Redesigning a Nanobody Interface on a Streptomyces Primase/Polymerase

How can one small protein grip a surface that is greasy in one place, polar in the next and positively charged a few residues on? That is the problem posed by this site on the bifunctional DNA primase/polymerase from Streptomyces. The sequence used may be one domain of the full protein. The binder is a nanobody, a single antibody domain that makes contact mainly through three loops, CDR1 to CDR3.

Target: MLPDELTTRDRWVRRSAAKVPLTSAGMAASSTDPQTWSTYKNAAASTVGVGLGFVLSDEDDVVCLDLDHCLNPLTGQLAPWAAAILRDAGATYVEVSPSGDGLHIWGRASVRQGRRIRRPDGTAVEVYGTDRYIAMTGRRHGSCPSLLADLSAVVSKLTA
Starting nanobody: QVQLQESGGGLVQAGGSLRLSCAASEHSSNLLYFGWFRQAPGKEREFVAAIKWSSGITYYADSVKGRFTISRDNAKRTQYLQMSSLKPEDTAVYYCAAKEPLKKSNLDELIIYWGQGTQVTVSS

Residues are numbered sequentially along each chain. The target offers a loop from H69 to T75, with P73 and L74 at its centre; a turn made of S99, G100 and the acidic D101; and a stretch from T137 to the basic R139. At the start, the nanobody's Y33 (CDR1) and Y59 (CDR2) lay against P73, with Y59 also hydrogen-bonded to D101. In CDR3, K99 reached the backbone of P73 and D108 formed a salt bridge with R139. Framework residues F37 and F47 covered L74 and T75.

The structures and the changes in binding described here are all outputs of a computational model; none was measured. In each round, mutations were made to the best design so far, called the parent.

1. Round 1 tested Y33E + K103I. The result was a large predicted loss, and the parent stayed unchanged. Y33 in CDR1 had rested on the target's P73 and G100 and hydrogen-bonded to the backbone of S99, while K103 in CDR3 only grazed V50. The model could not place the variant reliably. Glutamate lacks the aromatic ring that covered P73, which may have contributed.

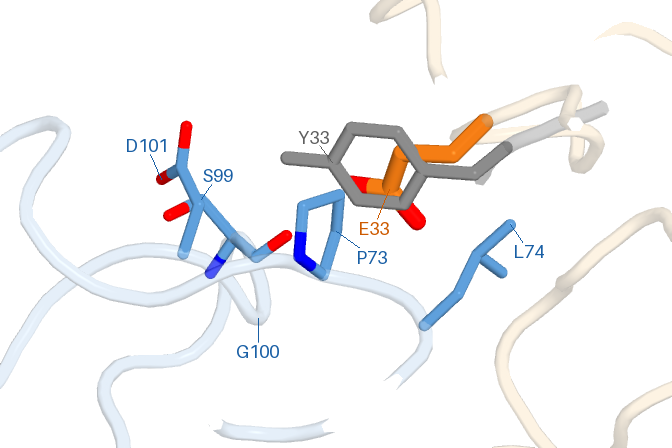
The mutation Y33E near target residues P73, L74, S99, G100 and D101, with the old side chain in gray, the new one in orange and the target in blue. Each close-up shows one of several predicted models, with close polar atoms joined by dashes; the text goes by what most predictions agree on, which may be fewer bonds.

2. Round 2 combined Y59T in CDR2 with P101D in CDR3. Together they were predicted to be very harmful, so neither was kept. Y59 had covered the target's P73 and hydrogen-bonded to its D101; the binder's P101 had touched R139 only lightly. No dependable pose emerged for the pair. Threonine is smaller than tyrosine and has no ring, a plausible reason for the loss.

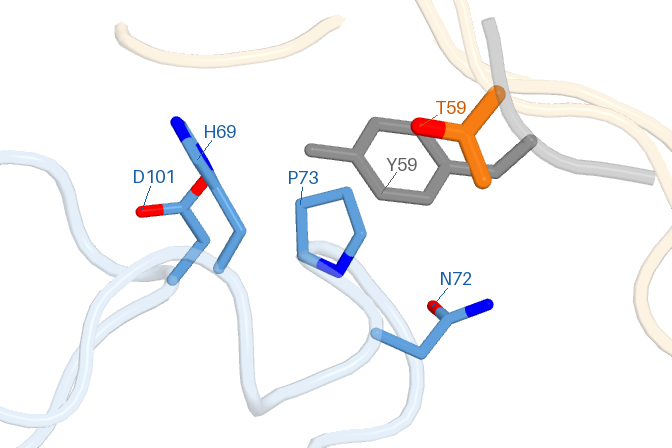
The mutation Y59T near target residues H69, N72, P73 and D101.

3. Round 3 brought in Y33W + N106E + D108E. This was a predicted gain, and all three mutations were carried into the new parent. W33 kept the contact with the target's P73 and the hydrogen bond to the backbone of S99, and exchanged G100 for D101. E108 kept the salt bridge with R139. E106 gave up N106's hydrogen bonds to R14 and the backbone of A44, touching Y40 and A44 only faintly. Elsewhere K52 gained S99 and Y59 gained contact with D101, while L107 lost T137. Tryptophan's larger aromatic surface may have helped, but the three were not separated.

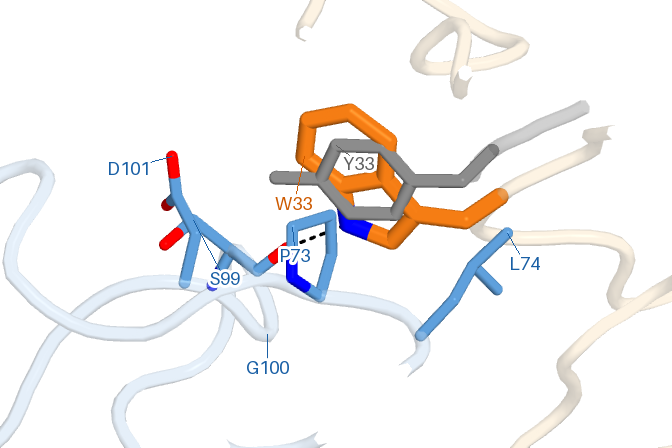
The mutation Y33W near target residues P73, L74, S99, G100 and D101.

4. Round 4 changed three positions, W33H + K99W + E108Q. A large predicted loss followed, and the parent was retained. The parent's W33 lay on P73 and D101, K99 hydrogen-bonded to the backbone of P73 and covered L74, and E108 paired with R139. The variant had no trustworthy pose. Glutamine is uncharged and cannot form a salt bridge with R139, which is one likely cost among the three changes.

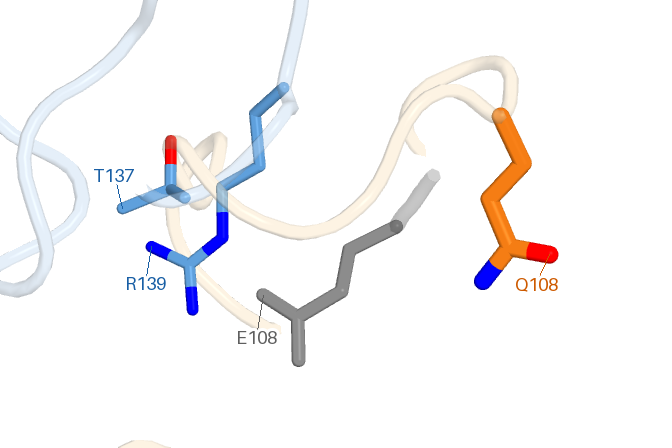
The mutation E108Q, with the variant laid onto the earlier design's pose, near target residues T137 and R139.

5. Round 5 tried Y59H + L107V + L110G. The set was predicted to be very harmful and was dropped. H59 actually kept Y59's contacts with the target's P73 and D101, including the hydrogen bond, and added H69, which I57 also reached. V107 moved from G138 to T137, F47 lost L74, and G110 lost L110's hold on R139. Glycine has no side chain to cover R139, so that change is a reasonable suspect, though not an isolated one.

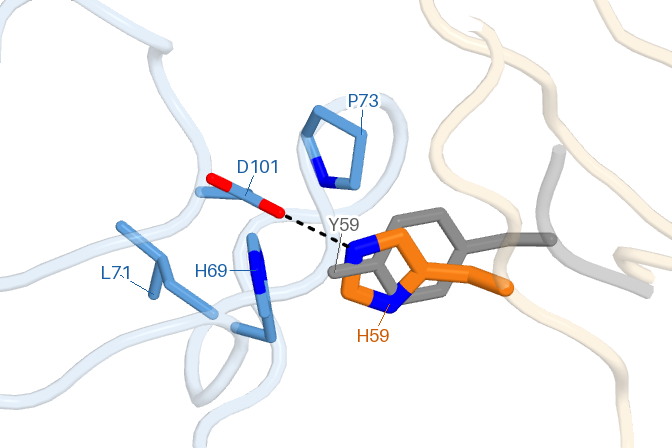
The mutation Y59H near target residues H69, L71, P73 and D101.

6. Round 6 paired two CDR1 mutations with one in CDR3: L32I + F34N + I112F. The model returned a predicted loss, smaller than that of round 5, and the parent stood. I32 touched the target's S99 less firmly than L32 had, with a light brush against P98. N34 stayed at the edge of L74, as F34 had, while F112 settled more fully against L74. The weaker contact at S99 may matter, but the added one at L74 did not make up the difference.

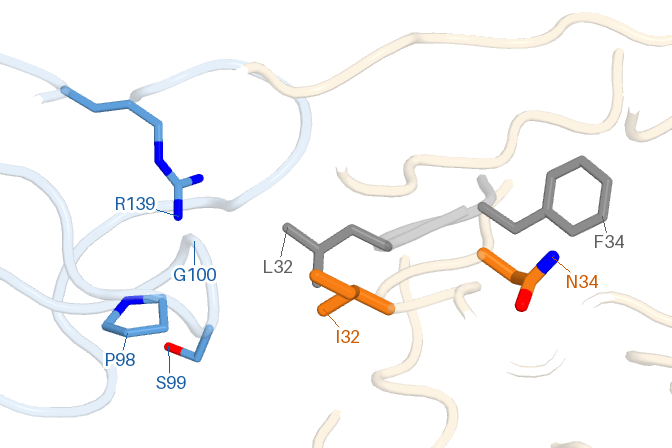
The mutations L32I and F34N near target residues P98, S99, G100 and R139.

7. Round 7 repeated L32I, now with G35E, also in CDR1. Here the predicted loss was large, and neither mutation was adopted. L32 had lain against the target's S99, and G35 had just reached L74. The model found no reliable placement. Since L32I had also been part of the milder loss in round 6, suspicion falls on G35E, which puts a bulky charge beside greasy L74.

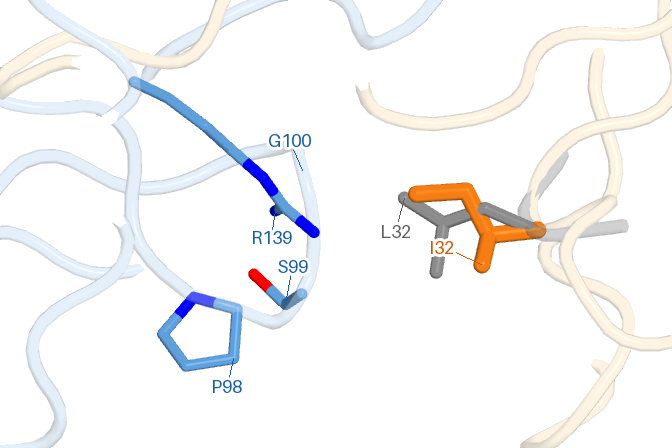
The mutation L32I, with the variant laid onto the earlier design's pose, near target residues P98, S99, G100 and R139.

8. Round 8 made L32T + P101T + L110H. It gave a predicted loss, and the parent was kept. T32 no longer held S99, T101 lost the binder's slight contact with R139, and H110 only skimmed R139, where L110 had rested firmly. Y59 gained L71 and N72, and E108 gained T137, without rescuing the design. The smaller, more polar threonine probably covers less surface at position 32.

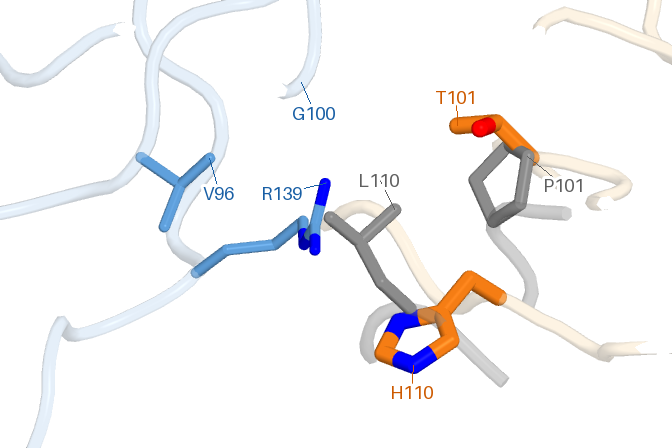
The mutations L110H and P101T near target residues V96, G100 and R139.

9. Round 9 tested K52A + Y59K, both in CDR2. The pair was predicted to be harmful, though not drastically, and was not carried forward. K59 stayed on the target's P73 and D101 and replaced the hydrogen bond to D101 with a salt bridge. A52 lost K52's contact with S99, while L110 gained V96. Alanine's short side chain probably explains the lost contact, and the new charge pair did not compensate.

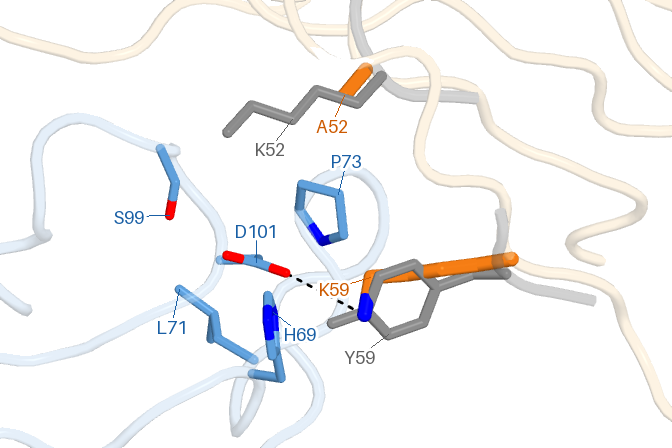
The mutations Y59K and K52A near target residues H69, L71, P73, S99 and D101.

10. Round 10 introduced K52L + K99R + L107N. A large predicted loss resulted, leaving the parent in place. R99 preserved K99's hydrogen bond to the backbone of P73 and its contact with L74. L52 lost S99, however, and N107 lost G138. The whole pose shifted: I57 gained H69, but E108's salt bridge and L110's contact with R139 disappeared. Polar asparagine may suit position 107 less well than leucine.

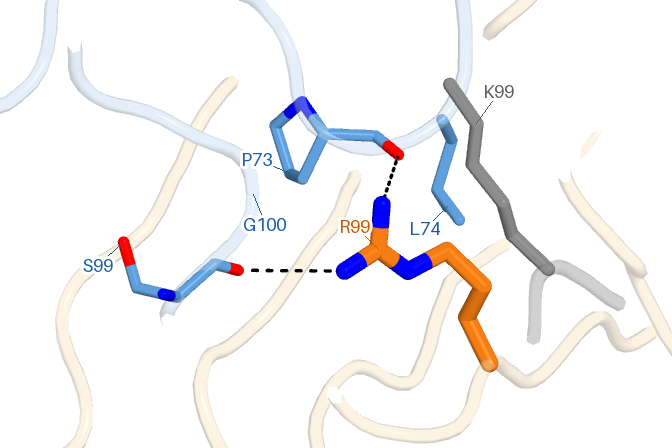
The mutation K99R near target residues P73, L74, S99 and G100.

11. Round 11 joined L32A to Y59F. The outcome was a large predicted loss, and both were set aside. F59 touched more of the target than Y59 had, reaching H69, L71, N72, P73 and D101, but phenylalanine has no hydroxyl and the hydrogen bond to D101 was gone. A32 lost S99. The pose shifted, with I57 gaining H69 and L102 gaining R139, while L107 lost G138 and E108 lost its salt bridge. The missing hydroxyl may be part of the cause.

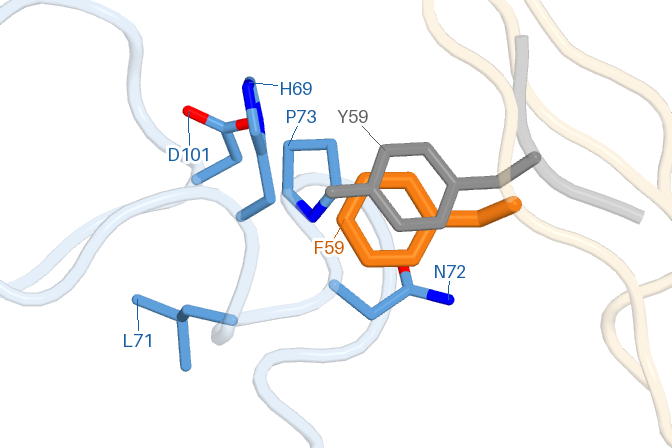
The mutation Y59F near target residues H69, L71, N72, P73 and D101.

12. Round 12 tested two CDR3 mutations, L102R + E108D. Both entered the new parent on a predicted gain. D108, the residue found here at the start, kept the salt bridge with R139 and added a backbone-to-backbone hydrogen bond with T137, which L107 also touched. Neither L102 nor R102 had a steady target contact, so the contacts do not show what R102 contributed. The shorter acid may simply fit better beside R139.

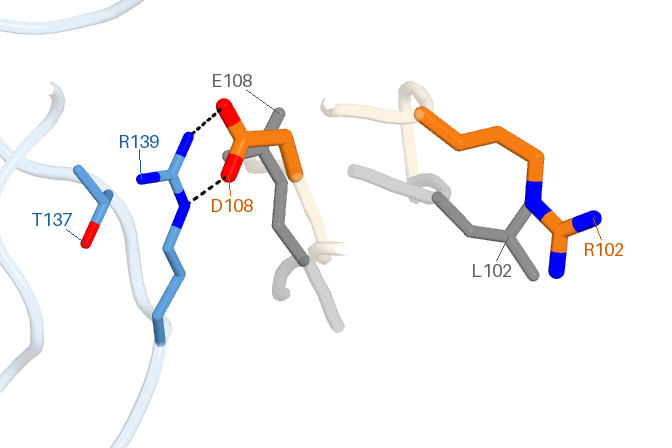
The mutations E108D and L102R near target residues T137 and R139.

13. Round 13 tried I57H + P101Y. This was a predicted loss, and the parent held. The new side chains looked productive: H57 kept contact with the target's H69 and added a hydrogen bond, while Y101 covered G100 and R139 and hydrogen-bonded to the backbone of G100. But L107 lost L2 and T137, and D108 lost its backbone bond with T137. Bulky Y101 may have disturbed its CDR3 neighbors.

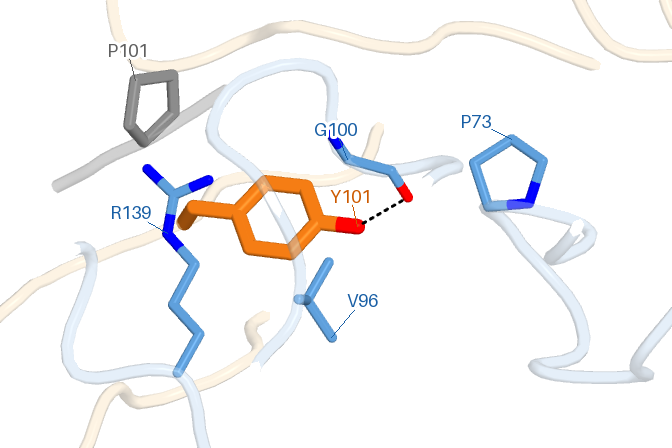
The mutation P101Y near target residues P73, V96, G100 and R139.

14. Round 14 changed L32V + Y59E + L107I. The combination was predicted to be very harmful, and the parent was unchanged. L32 had rested on S99, Y59 on P73 and D101, and L107 on L2, T137 and G138. No convincing pose was found. Glutamate at 59 would bring negative charge toward the target's acidic D101, a likely source of repulsion.

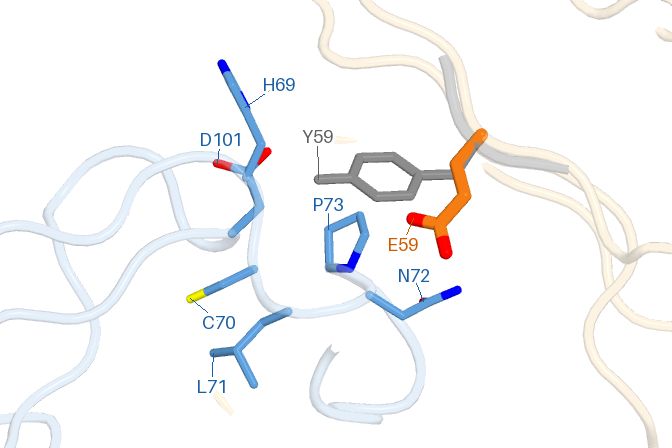
The mutation Y59E, with the variant laid onto the earlier design's pose, near target residues H69, C70, L71, N72, P73 and D101.

15. Round 15 made Y59D + D108G + L110F. It brought a large predicted loss, and none of the three was retained. D59 only grazed N72 and P73 and lost the target's D101. G108 gave up the salt bridge, leaving a hydrogen bond from its backbone to R139. F110 did cover G100 and R139. E106 left Y40 for a salt bridge with R15 and a backbone bond with V50, and L32 and K52 both lost S99. Like charges at 59 and the target's D101 may have counted against the set.

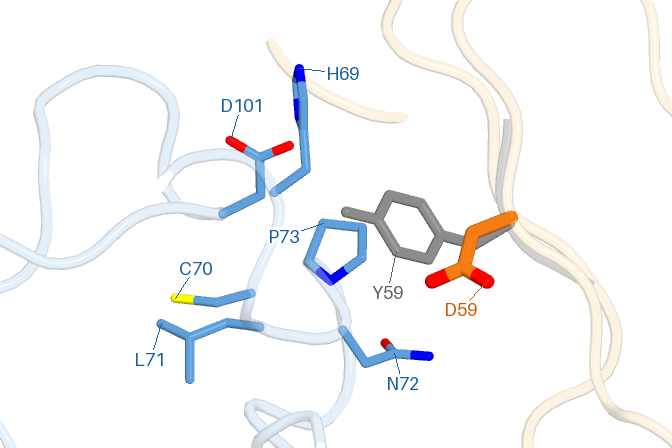
The mutation Y59D near target residues H69, C70, L71, N72, P73 and D101.

16. Round 16 tested D108T + L110E. The prediction was a large loss, and the parent remained. In effect the salt bridge with R139 moved: E110 formed one, while T108 made only light contact with V50, T137 and R139. K99 now sat near the like-charged R139, E106 lost its contact with the side of Y40, and L107 lost L2. Threonine carries no charge to pair with R139, and the acid at 110 was evidently no substitute.

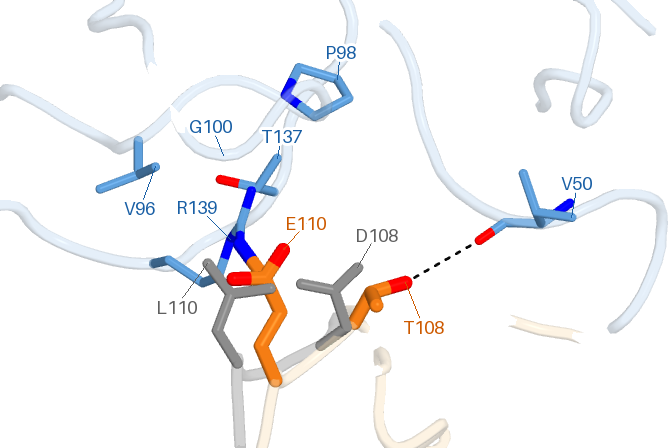
The mutations L110E and D108T near target residues V50, V96, P98, G100, T137 and R139.

17. Round 17 combined K52R + Y59K + E106Y. The model predicted a large loss, and nothing was carried forward. R52 kept S99, and K59 again lay on P73 and formed a salt bridge with the target's D101. Y106 stayed against A44 but lost E106's contact and hydrogen bond with Y40. That lost bond may explain part of the damage.

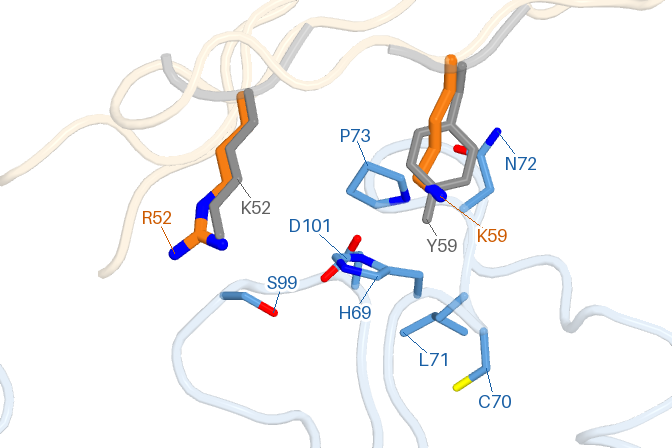
The mutations Y59K and K52R near target residues H69, C70, L71, N72, P73, S99 and D101.

18. Round 18 tried P101I + L107N. The result was a large predicted loss, and the parent was kept. I101 rested more firmly on R139 than P101 had, Y59 gained H69, and D108 gained further contact with R139. N107, however, lost L2, T137 and G138; L32 lost S99, and E106 lost Y40. Replacing greasy leucine with a polar amide probably weakened this edge.

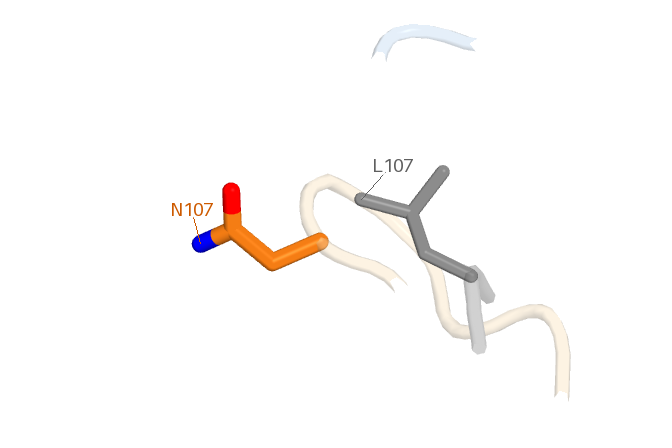
The mutation L107N, with the old binder laid onto the new pose; no target residue is close enough to be drawn.

The best design overall was therefore the parent set in round 12. It differs from the start by Y33W, L102R and N106E, and its predicted gain over the start is large.

Final nanobody: QVQLQESGGGLVQAGGSLRLSCAASEHSSNLLWFGWFRQAPGKEREFVAAIKWSSGITYYADSVKGRFTISRDNAKRTQYLQMSSLKPEDTAVYYCAAKEPRKKSELDELIIYWGQGTQVTVSS

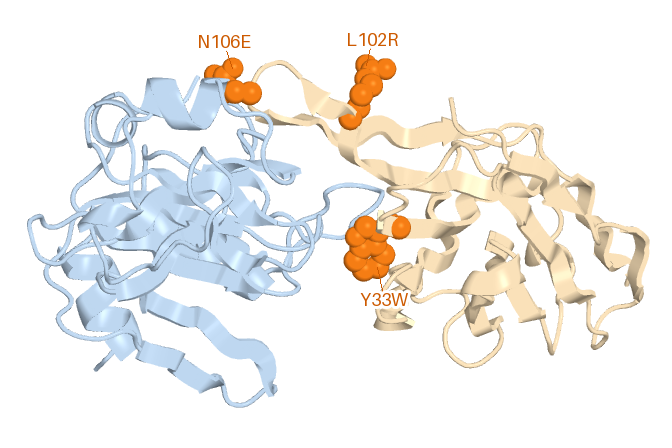
The whole final complex, with the target in pale blue, the binder in pale orange and the side chains that differ from the start shown as orange spheres.

What do the predictions favor against this target? Because mutations were always tested in groups, each lesson is a tendency rather than a proof.

Around P73 and D101, they favor aromatic residues: tryptophan at 33, and at 59 a tyrosine that can also hydrogen-bond to D101. Every set that replaced Y59 lost, even when lysine formed a salt bridge or phenylalanine touched more residues. Acids at 59 are best avoided.

Near R139, they favor an acid at 108, with aspartate in the final design; sets with glutamine, glycine or threonine there all lost badly. Leucine at 110 should stay, since glycine, histidine, phenylalanine and glutamate all appeared in losing sets. So did every replacement of L107, which covers L2, T137 and G138.

At S99, L32 and K52 are worth keeping. K99 suits the P73 backbone and L74, although arginine made the same contacts and its own effect is unresolved. E106 can hydrogen-bond to Y40. R102 has no visible contact to explain it, and no replacement of P101 appeared in a winning set. F37, F47 and A50, which cover L74 and its neighbors, were never varied.

The broadest lesson is that a new contact is not automatically a gain: several losing designs added one while losing others elsewhere in the interface.